# Nanobody swaps against bacterial aspartate ammonia-lyase

Target, aspartate ammonia-lyase: MANTSTTGAAGEHYVMCQLLRRGLIAALAPTGVPNADIIVTDEIGDKLCAVQVKTRLKPGSDKGWHMSVKHERIISPNIYYCFVGFETQPPGCWIMPSDVVADVLKRSHAHWLAQPGKNGQAHKENDMRRLCESYDHENFLPEFSLGWLDPYKDRWDLLEAATKE

Starting nanobody, numbered sequentially along the chain: QVQLQESGGGLVQAGGSLRLSCAASERLSRLKTVGWFRQAPGREREFLAQINLSVDYTYYAESVKDRTTISRDNAKNTVYLEMNNLNADDTGIYFCAAAKFGPRLTPGTPDYWGQGTQVTVSS

Structure prediction before any mutation:
């Protein structure tokens, strides 16, 4: 199944469930709000953060999530991503600051552009980006080797901290 | 430019412990990752430990994880490496390394390196 509206909604509701169970107030953003799927705050309403949810049913050959060039420019201490993978039970979830996501997307795309394509032809610039569990097949990105997502696995505490103070 | 300065090296007896310091010339909050490598004579630099500062996550090389601790003191802009139960194989030059980007350190990924501090383990 491609990344349909039902897949995205499933990921959003999974994240909502996890946030509410932890005592955070979470609400789906209104339709048309850019760069946010969920608004999160603590029970006092002291501070808000925004969450974008990226969902996959299957990891694909590159074990990644679909992203776009715009995500390279979304950098804020109050914006987080939740990457959800439904291929496991329970689903995998990685909570990531927006600057980390922006950095890896910029670096991986720049590296990909610099590599020769099939039959030695140069890759063409495009708007597609991938956030992958590993970039080991790209020798220039050893800092994003397998396991690089481990610091972000199930880090709901990052959202708890972001909504306080 | 960030400058990293190691201290705390020297002669240590086998079975002893070391505590190395890495003082940064800028606030640690401007770095993503700080870590430690070592280099024995005639060998390549070997990763030991790192701390990912933005998410407070530590990662250790398998060979030393049971006796090594990395920590930080933001007020002093300093990262520490503590290693216990030293043996002769721990002799070498210990380097502090830092990156402004990326979550994992390898020998080719740091933006900044310290000068290194010699640790010598004697019997």

All structures and binding effects described here come from prediction, not from measurement.

## CDR2 and CDR3 positions

Y59T is expected to enhance affinity. Neither tyrosine nor threonine at this CDR2 position makes a lasting contact with the target, so any effect is presumably indirect. Elsewhere, binder Asn52 gains a hydrogen bond to target Tyr152, binder Val55 reaches target Pro97, and binder Arg104 bonds to target Ser145, while binder Thr106 leaves target Pro142. This mutant becomes the running best.

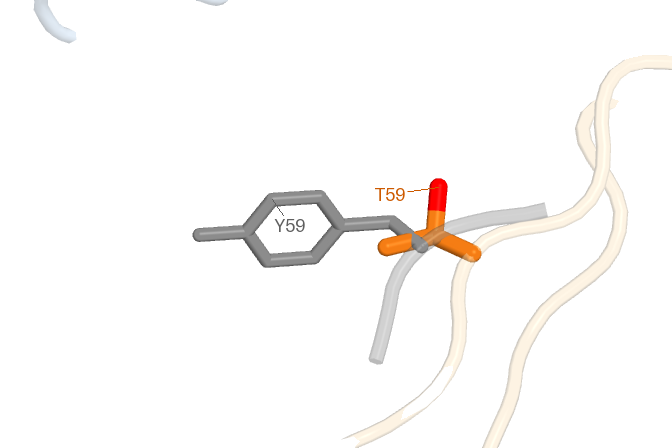
Y59T, with the old side chain gray and the new one orange; target residues, blue in the close-ups, are too distant to be drawn here. The close-ups each come from a single predicted structure, whose polar contacts are dashed; the text goes by what most predictions agree on, which may be fewer bonds.

With V55M+Y57R+T109Y, computed binding goes down sharply, and no reliable pose emerges. In the running best, Val55 sits among the target's Pro97, Pro151, Tyr152 and Leu158, with a backbone hydrogen bond to Arg155. Binder Tyr57 lies against target Pro151, and binder Thr109 in CDR3 against target Pro142 and Glu143. Methionine may be too long for its site, and arginine gives up a flat ring, but the blame cannot be apportioned.

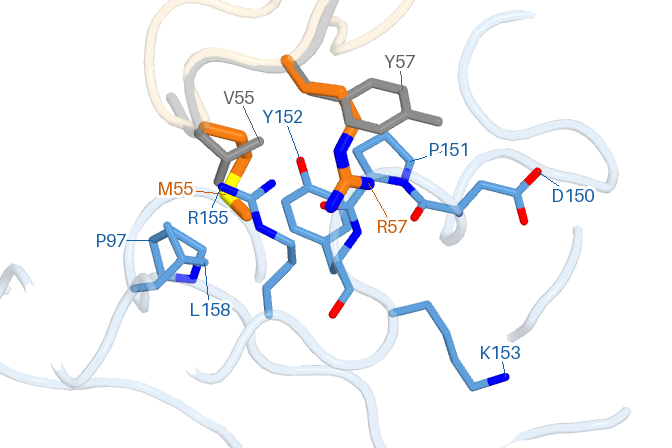
V55M and Y57R laid onto the earlier pose, near target Pro97, Pro151, Tyr152, Arg155 and Leu158.

V55I+P103G+T109N is expected to help greatly. Ile55 keeps the same partners as valine. In CDR3, Pro103 had rested against the target's Glu143, Phe144 and Trp148, whereas glycine only grazes Glu143 and Phe144, and Asn109 retains just a light touch on Glu143. The gains lie elsewhere: binder Lys32 settles against target Asp99 and Val100, and binder Phe101 meets target Glu143. A more flexible CDR3 may let these neighbors seat better, though no swap is tested alone. All three enter the running best.

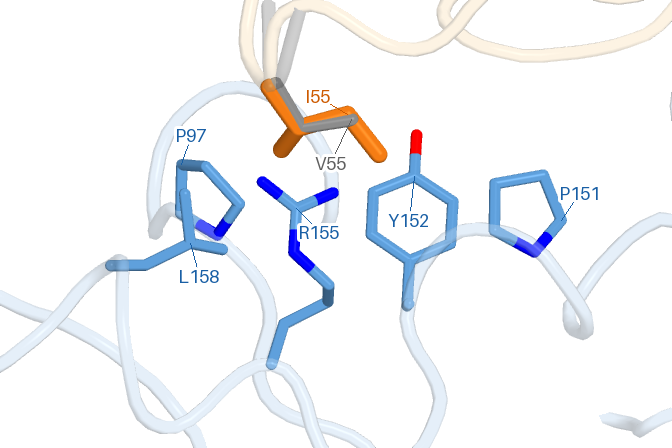
V55I among target Pro97, Pro151, Tyr152, Arg155 and Leu158.

## Around the target's Asp99 and Arg107

Under K32I+F101K, the modelled interface deteriorates severely, leaving the binder's placement uncertain. Lys32 in CDR1 had formed a salt bridge with target Asp99, which isoleucine cannot make. Phe101 in CDR3 had lain against the target's Arg107, Glu143 and Phe144, and lysine would replace that ring with a positive charge near an arginine. Either swap could account for the result.

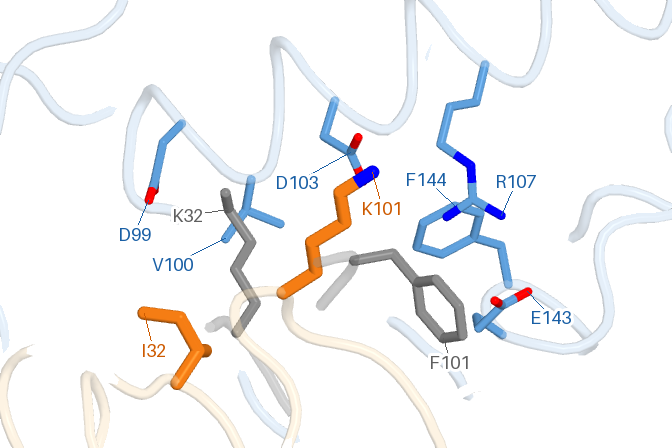
F101K and K32I with target Asp99, Val100, Asp103, Arg107, Glu143 and Phe144.

## The target's Pro97 patch and Glu143 loop

I55W+R104T is expected to reduce affinity drastically, and the complex cannot be modelled with confidence. Tryptophan is probably too bulky for the hydrophobic site that holds Ile55. In CDR3, Arg104 had made a backbone-to-backbone hydrogen bond with target Glu143, lain along Glu143 and Gly147, and bonded to Ser145 and the backbone of Leu146. Threonine likely lacks the reach to cover that loop.

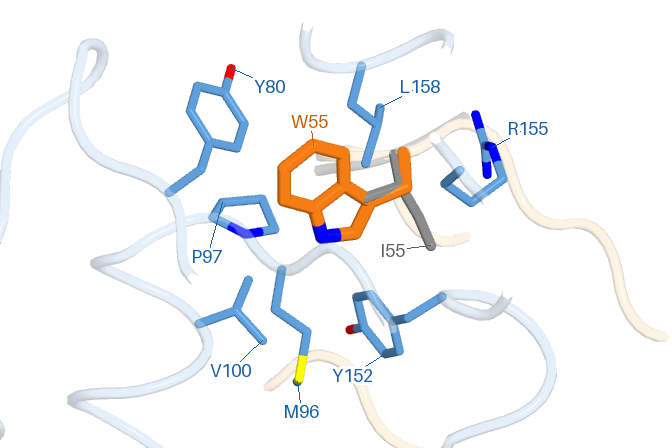
I55W laid onto the earlier pose, among target residues including Pro97, Val100, Tyr152 and Leu158.

For I55V+R104K, computed binding goes up. Restoring valine leaves the contacts at position 55 unchanged. Lys104 preserves arginine's hydrogen bonds to the target loop but lies against Trp148 in place of Gly147, and binder Tyr57 picks up target Asp150. The lysine chain may suit the tryptophan ring well, although its effect is not separated from that of the valine. The running best now carries both swaps.

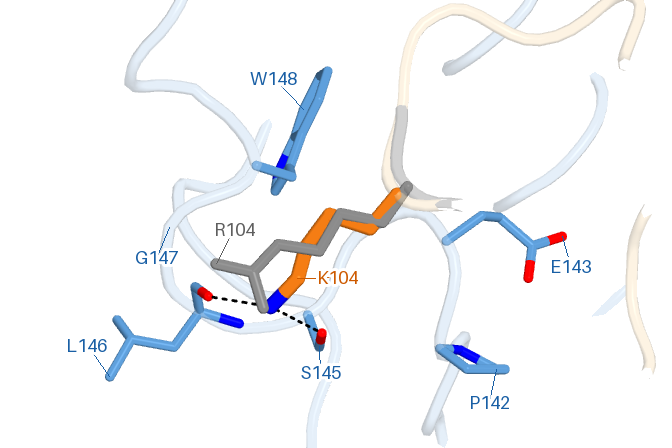
R104K beside target Glu143, Ser145, Leu146, Gly147 and Trp148.

## Around the target's Val100 and Tyr152

N52G is expected to hurt badly. Asn52 in CDR2 had hydrogen-bonded to target Tyr152, while glycine merely brushes target Asp99. The pose shifts: binder Lys32 loses its salt bridge and its contact with target Val100, and binder Val55 leaves target Pro97. This lone swap suggests that a side chain at 52 helps hold the neighboring contacts in place.

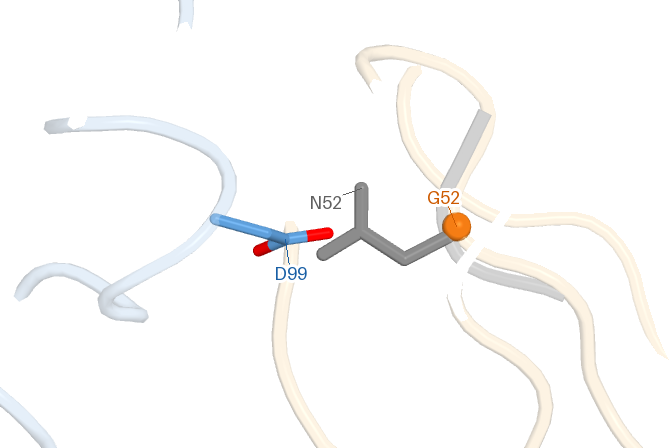
N52G near target Asp99, with the old binder laid onto the new pose.

With G102K+N109I, computed binding goes down steeply, and no dependable arrangement of the two proteins is found. Gly102 in CDR3 had made a backbone hydrogen bond to target Tyr152, while Asn109 only skimmed target Pro142 and Glu143. Such a close backbone approach may leave little room for lysine, though the isoleucine could also contribute.

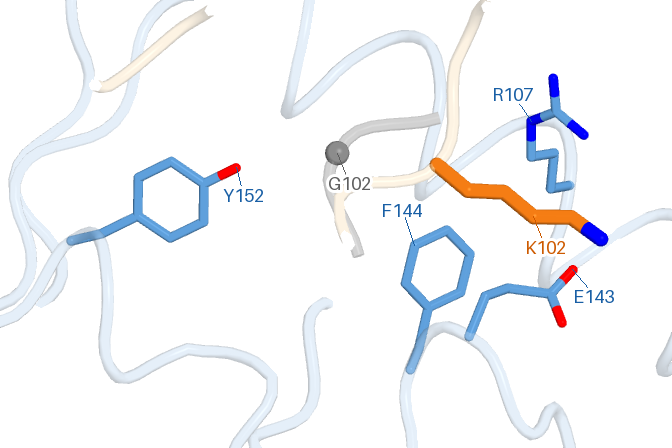
G102K laid onto the earlier pose, near target Arg107, Glu143, Phe144 and Tyr152.

N52D+A99L+G102P is expected to reduce affinity. Both Asp52 and Pro102 lose their predecessors' hydrogen bonds to target Tyr152, and proline has no backbone NH to donate. Asp52 instead meets target Pro151, and Pro102 meets target Val100 and Asp103. Binder position 99 stays clear of the target as either alanine or leucine. Binder Lys32 gains a salt bridge to target Asp103 but loses its close fit against Asp99 and Val100, and binder Val55 leaves target Pro151. The new contacts apparently fail to repay the losses.

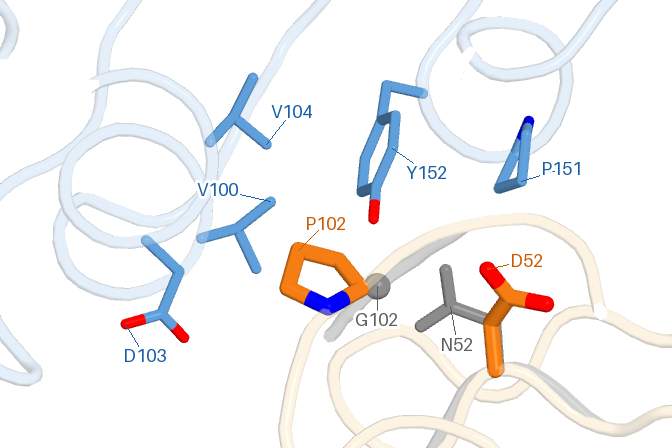
G102P and N52D with target Val100, Asp103, Val104, Pro151 and Tyr152.

G102I+N109T makes the modelled interface deteriorate markedly. Ile102 presses against target Val100 and Tyr152 but lacks glycine's hydrogen bond, and Thr109 rests on target Glu143. Binder Lys32 again loses its fit against target Asp99 and Val100, and binder Val55 slips off target Pro97. A side chain at 102 seems to gain contact at its neighbors' expense.

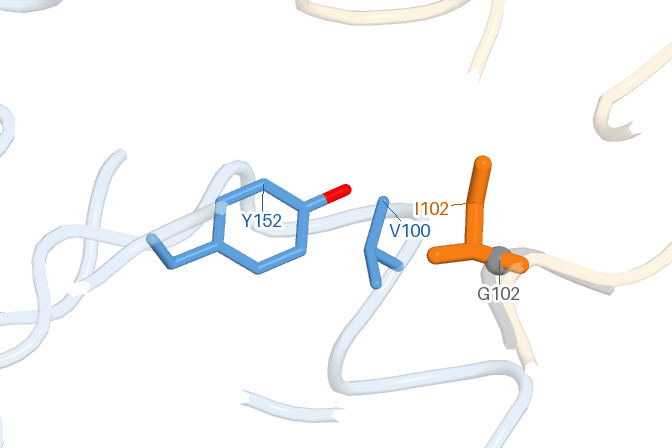
G102I next to target Val100 and Tyr152.

## The target's Asp150 and Pro151

Y57I is expected to hurt substantially. Tyrosine had covered target Asp150 and Pro151, whereas isoleucine keeps Pro151 and trades Asp150 for Arg155. Aromatic rings stack well on proline, so a plausible reading is that this surface prefers a broad, flat face to a branched aliphatic group.

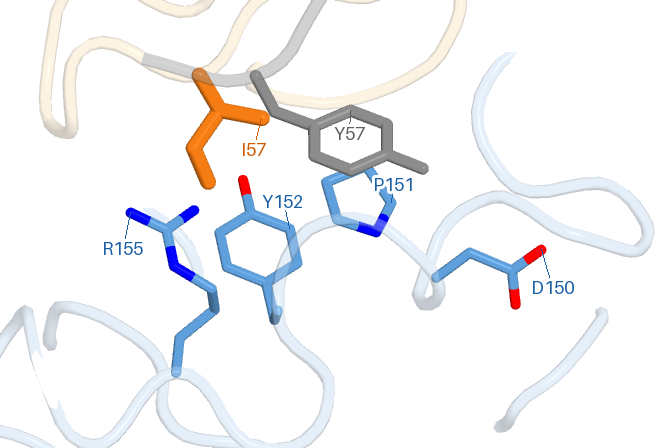
Y57I with target Asp150, Pro151, Tyr152 and Arg155.

N52Y+Y57W leaves computed binding about the same, and the running best stays. Tyr52 gives up the hydrogen bond to target Tyr152 and lies against Pro151, a contact that binder Val55 loses. Trp57 meets target Pro151 and Arg155, just as isoleucine did, so the list of partners alone does not explain the difference. Aromatic packing may compensate here, and the hydrogen bond from Asn52 appears to be replaceable.

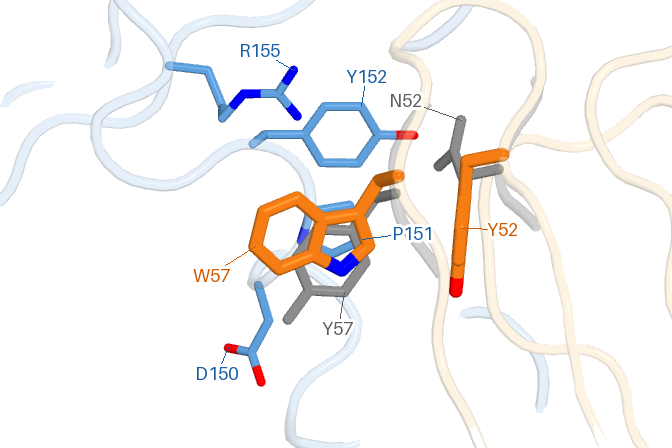
Y57W and N52Y near target Asp150, Pro151, Tyr152 and Arg155.

## Across the CDR2 and CDR3 contacts

With S54N+K104A+N109L, computed binding goes down a long way. Ala104 retains the backbone bond to target Glu143 but loses lysine's packing and its bonds to Ser145 and Leu146. In CDR2, Ser54 had grazed target Val100, and asparagine adds only faint contacts with Pro97, Asp99 and Tyr152. Leu109 has no stable partner. Binder Pro107 reaches target Pro142, but binder Asn52 loses its hydrogen bond, and Lys32 its fit against target Asp99 and Val100. Truncating Lys104 is a likely cause, though not an isolated one.

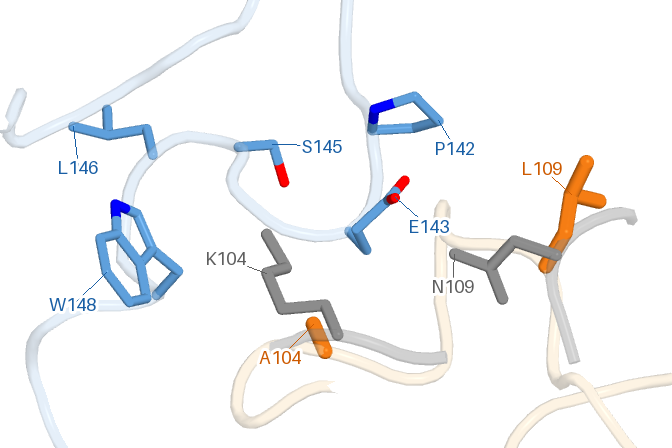
K104A and N109L beside target Pro142, Glu143, Ser145, Leu146 and Trp148.

N52L+G102W+K104I is expected to reduce affinity greatly. Leu52 meets target Pro151 and Trp102 meets target Val100, and neither bonds to Tyr152. Ile104 keeps the backbone bond and the packing against target Glu143 and Trp148, but not the bonds to Ser145 and Leu146. Binder Lys100 gains a backbone hydrogen bond to target Arg107, while binder Lys32 loses both its salt bridge and its packing. Hydrophobic bulk seems a poor substitute for these polar links.

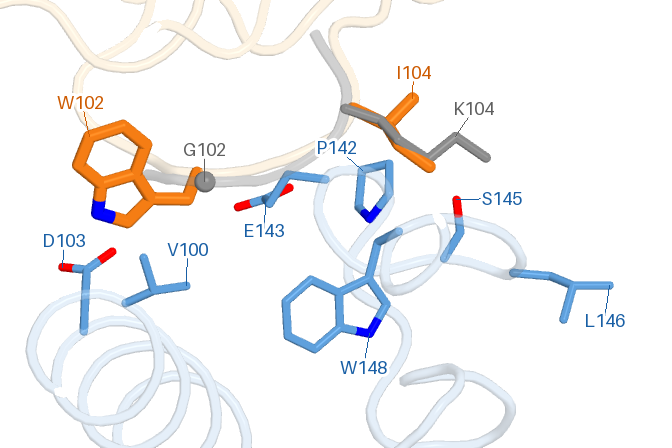
K104I and G102W with target Val100, Asp103, Glu143, Ser145, Leu146 and Trp148.

The modelled interface deteriorates with S54T+Y57W+K104R. Thr54 reaches target Pro97, and Trp57 keeps tyrosine's partners. Arg104 holds on to target Glu143 and Leu146 but lacks lysine's contacts with Ser145 and Trp148. Binder Val55 leaves target Pro97 and gains packing against Arg155, and binder Lys32 loses its fit against target Asp99 and Val100. The result agrees with a preference for lysine at 104, although Thr54 may also displace Val55.

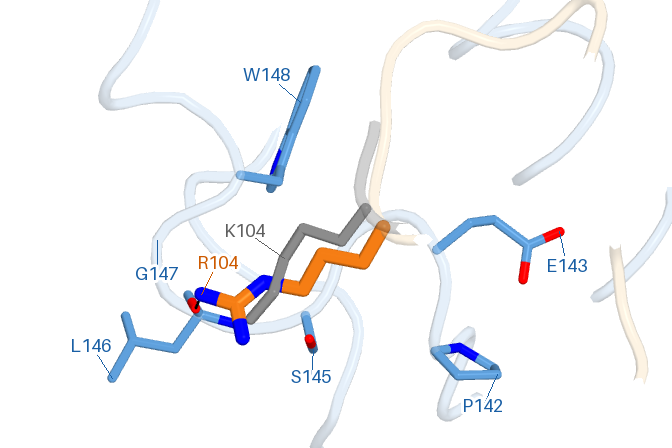
K104R along target Glu143, Ser145, Leu146, Gly147 and Trp148.

N52D+Y57N+F101L is expected to hurt severely, and yields no trustworthy pose. It removes the rings that covered target Pro151 and Phe144, and puts a negative charge where Asn52 bonded to target Tyr152. Losing both aromatic surfaces is a plausible cause, but the individual effects are unknown.

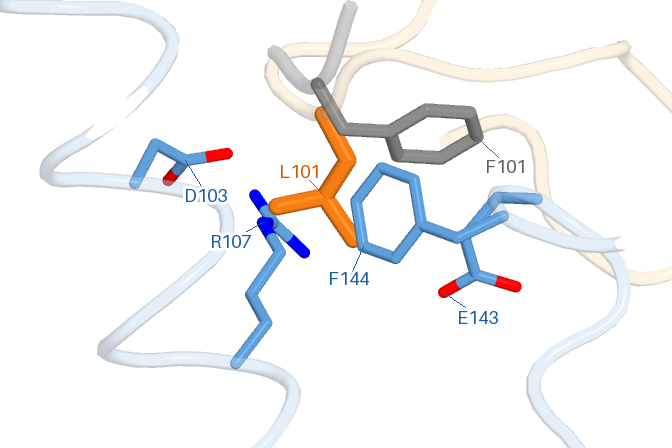
F101L laid onto the earlier pose, near target Asp103, Arg107, Glu143 and Phe144.

## The whole interface

The best design overall is the I55V+R104K mutant, which differs from the start by Y59T+P103G+R104K+T109N. Its interface is modelled with confidence, and its predicted binding is far better than that of the starting nanobody.

Final sequence: QVQLQESGGGLVQAGGSLRLSCAASERLSRLKTVGWFRQAPGREREFLAQINLSVDYTTYAESVKDRTTISRDNAKNTVYLEMNNLNADDTGIYFCAAAKFGGKLTPGNPDYWGQGTQVTVSS

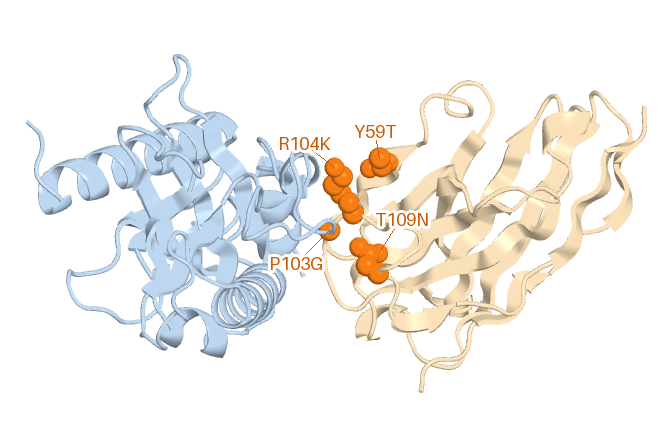
The final complex, with the target pale blue, the binder pale orange and the side chains that differ from the start as orange spheres.

On the CDR1 and CDR2 side, the predictions favor Lys32 paired with target Asp99 and seated against Val100, a fit that many of the poorer mutants lose. Binder position 55 suits valine or isoleucine in the hydrophobic patch formed by the target's Pro97, Pro151, Tyr152 and Leu158. Binder position 57 favors an aromatic ring over target Pro151. At 52, they favor asparagine bonded to target Tyr152, with tyrosine tolerated alongside Trp57.

In CDR3, they favor Phe101 against the target's Arg107, Glu143 and Phe144, and Gly102 with its backbone bonded to target Tyr152. Position 104 does best with a long, positive side chain, apparently lysine, that spans the target from Glu143 to Trp148 and bonds to Ser145 and Leu146. Thr59, Gly103 and Asn109 belong to the favored design despite making little or no contact.

The predictions argue most directly against glycine at 52 and isoleucine at 57, each tested alone. Mutants with combined swaps also suggest avoiding methionine or tryptophan at 55, any side chain at 102, short or hydrophobic residues at 104, and the loss of Lys32 or Phe101.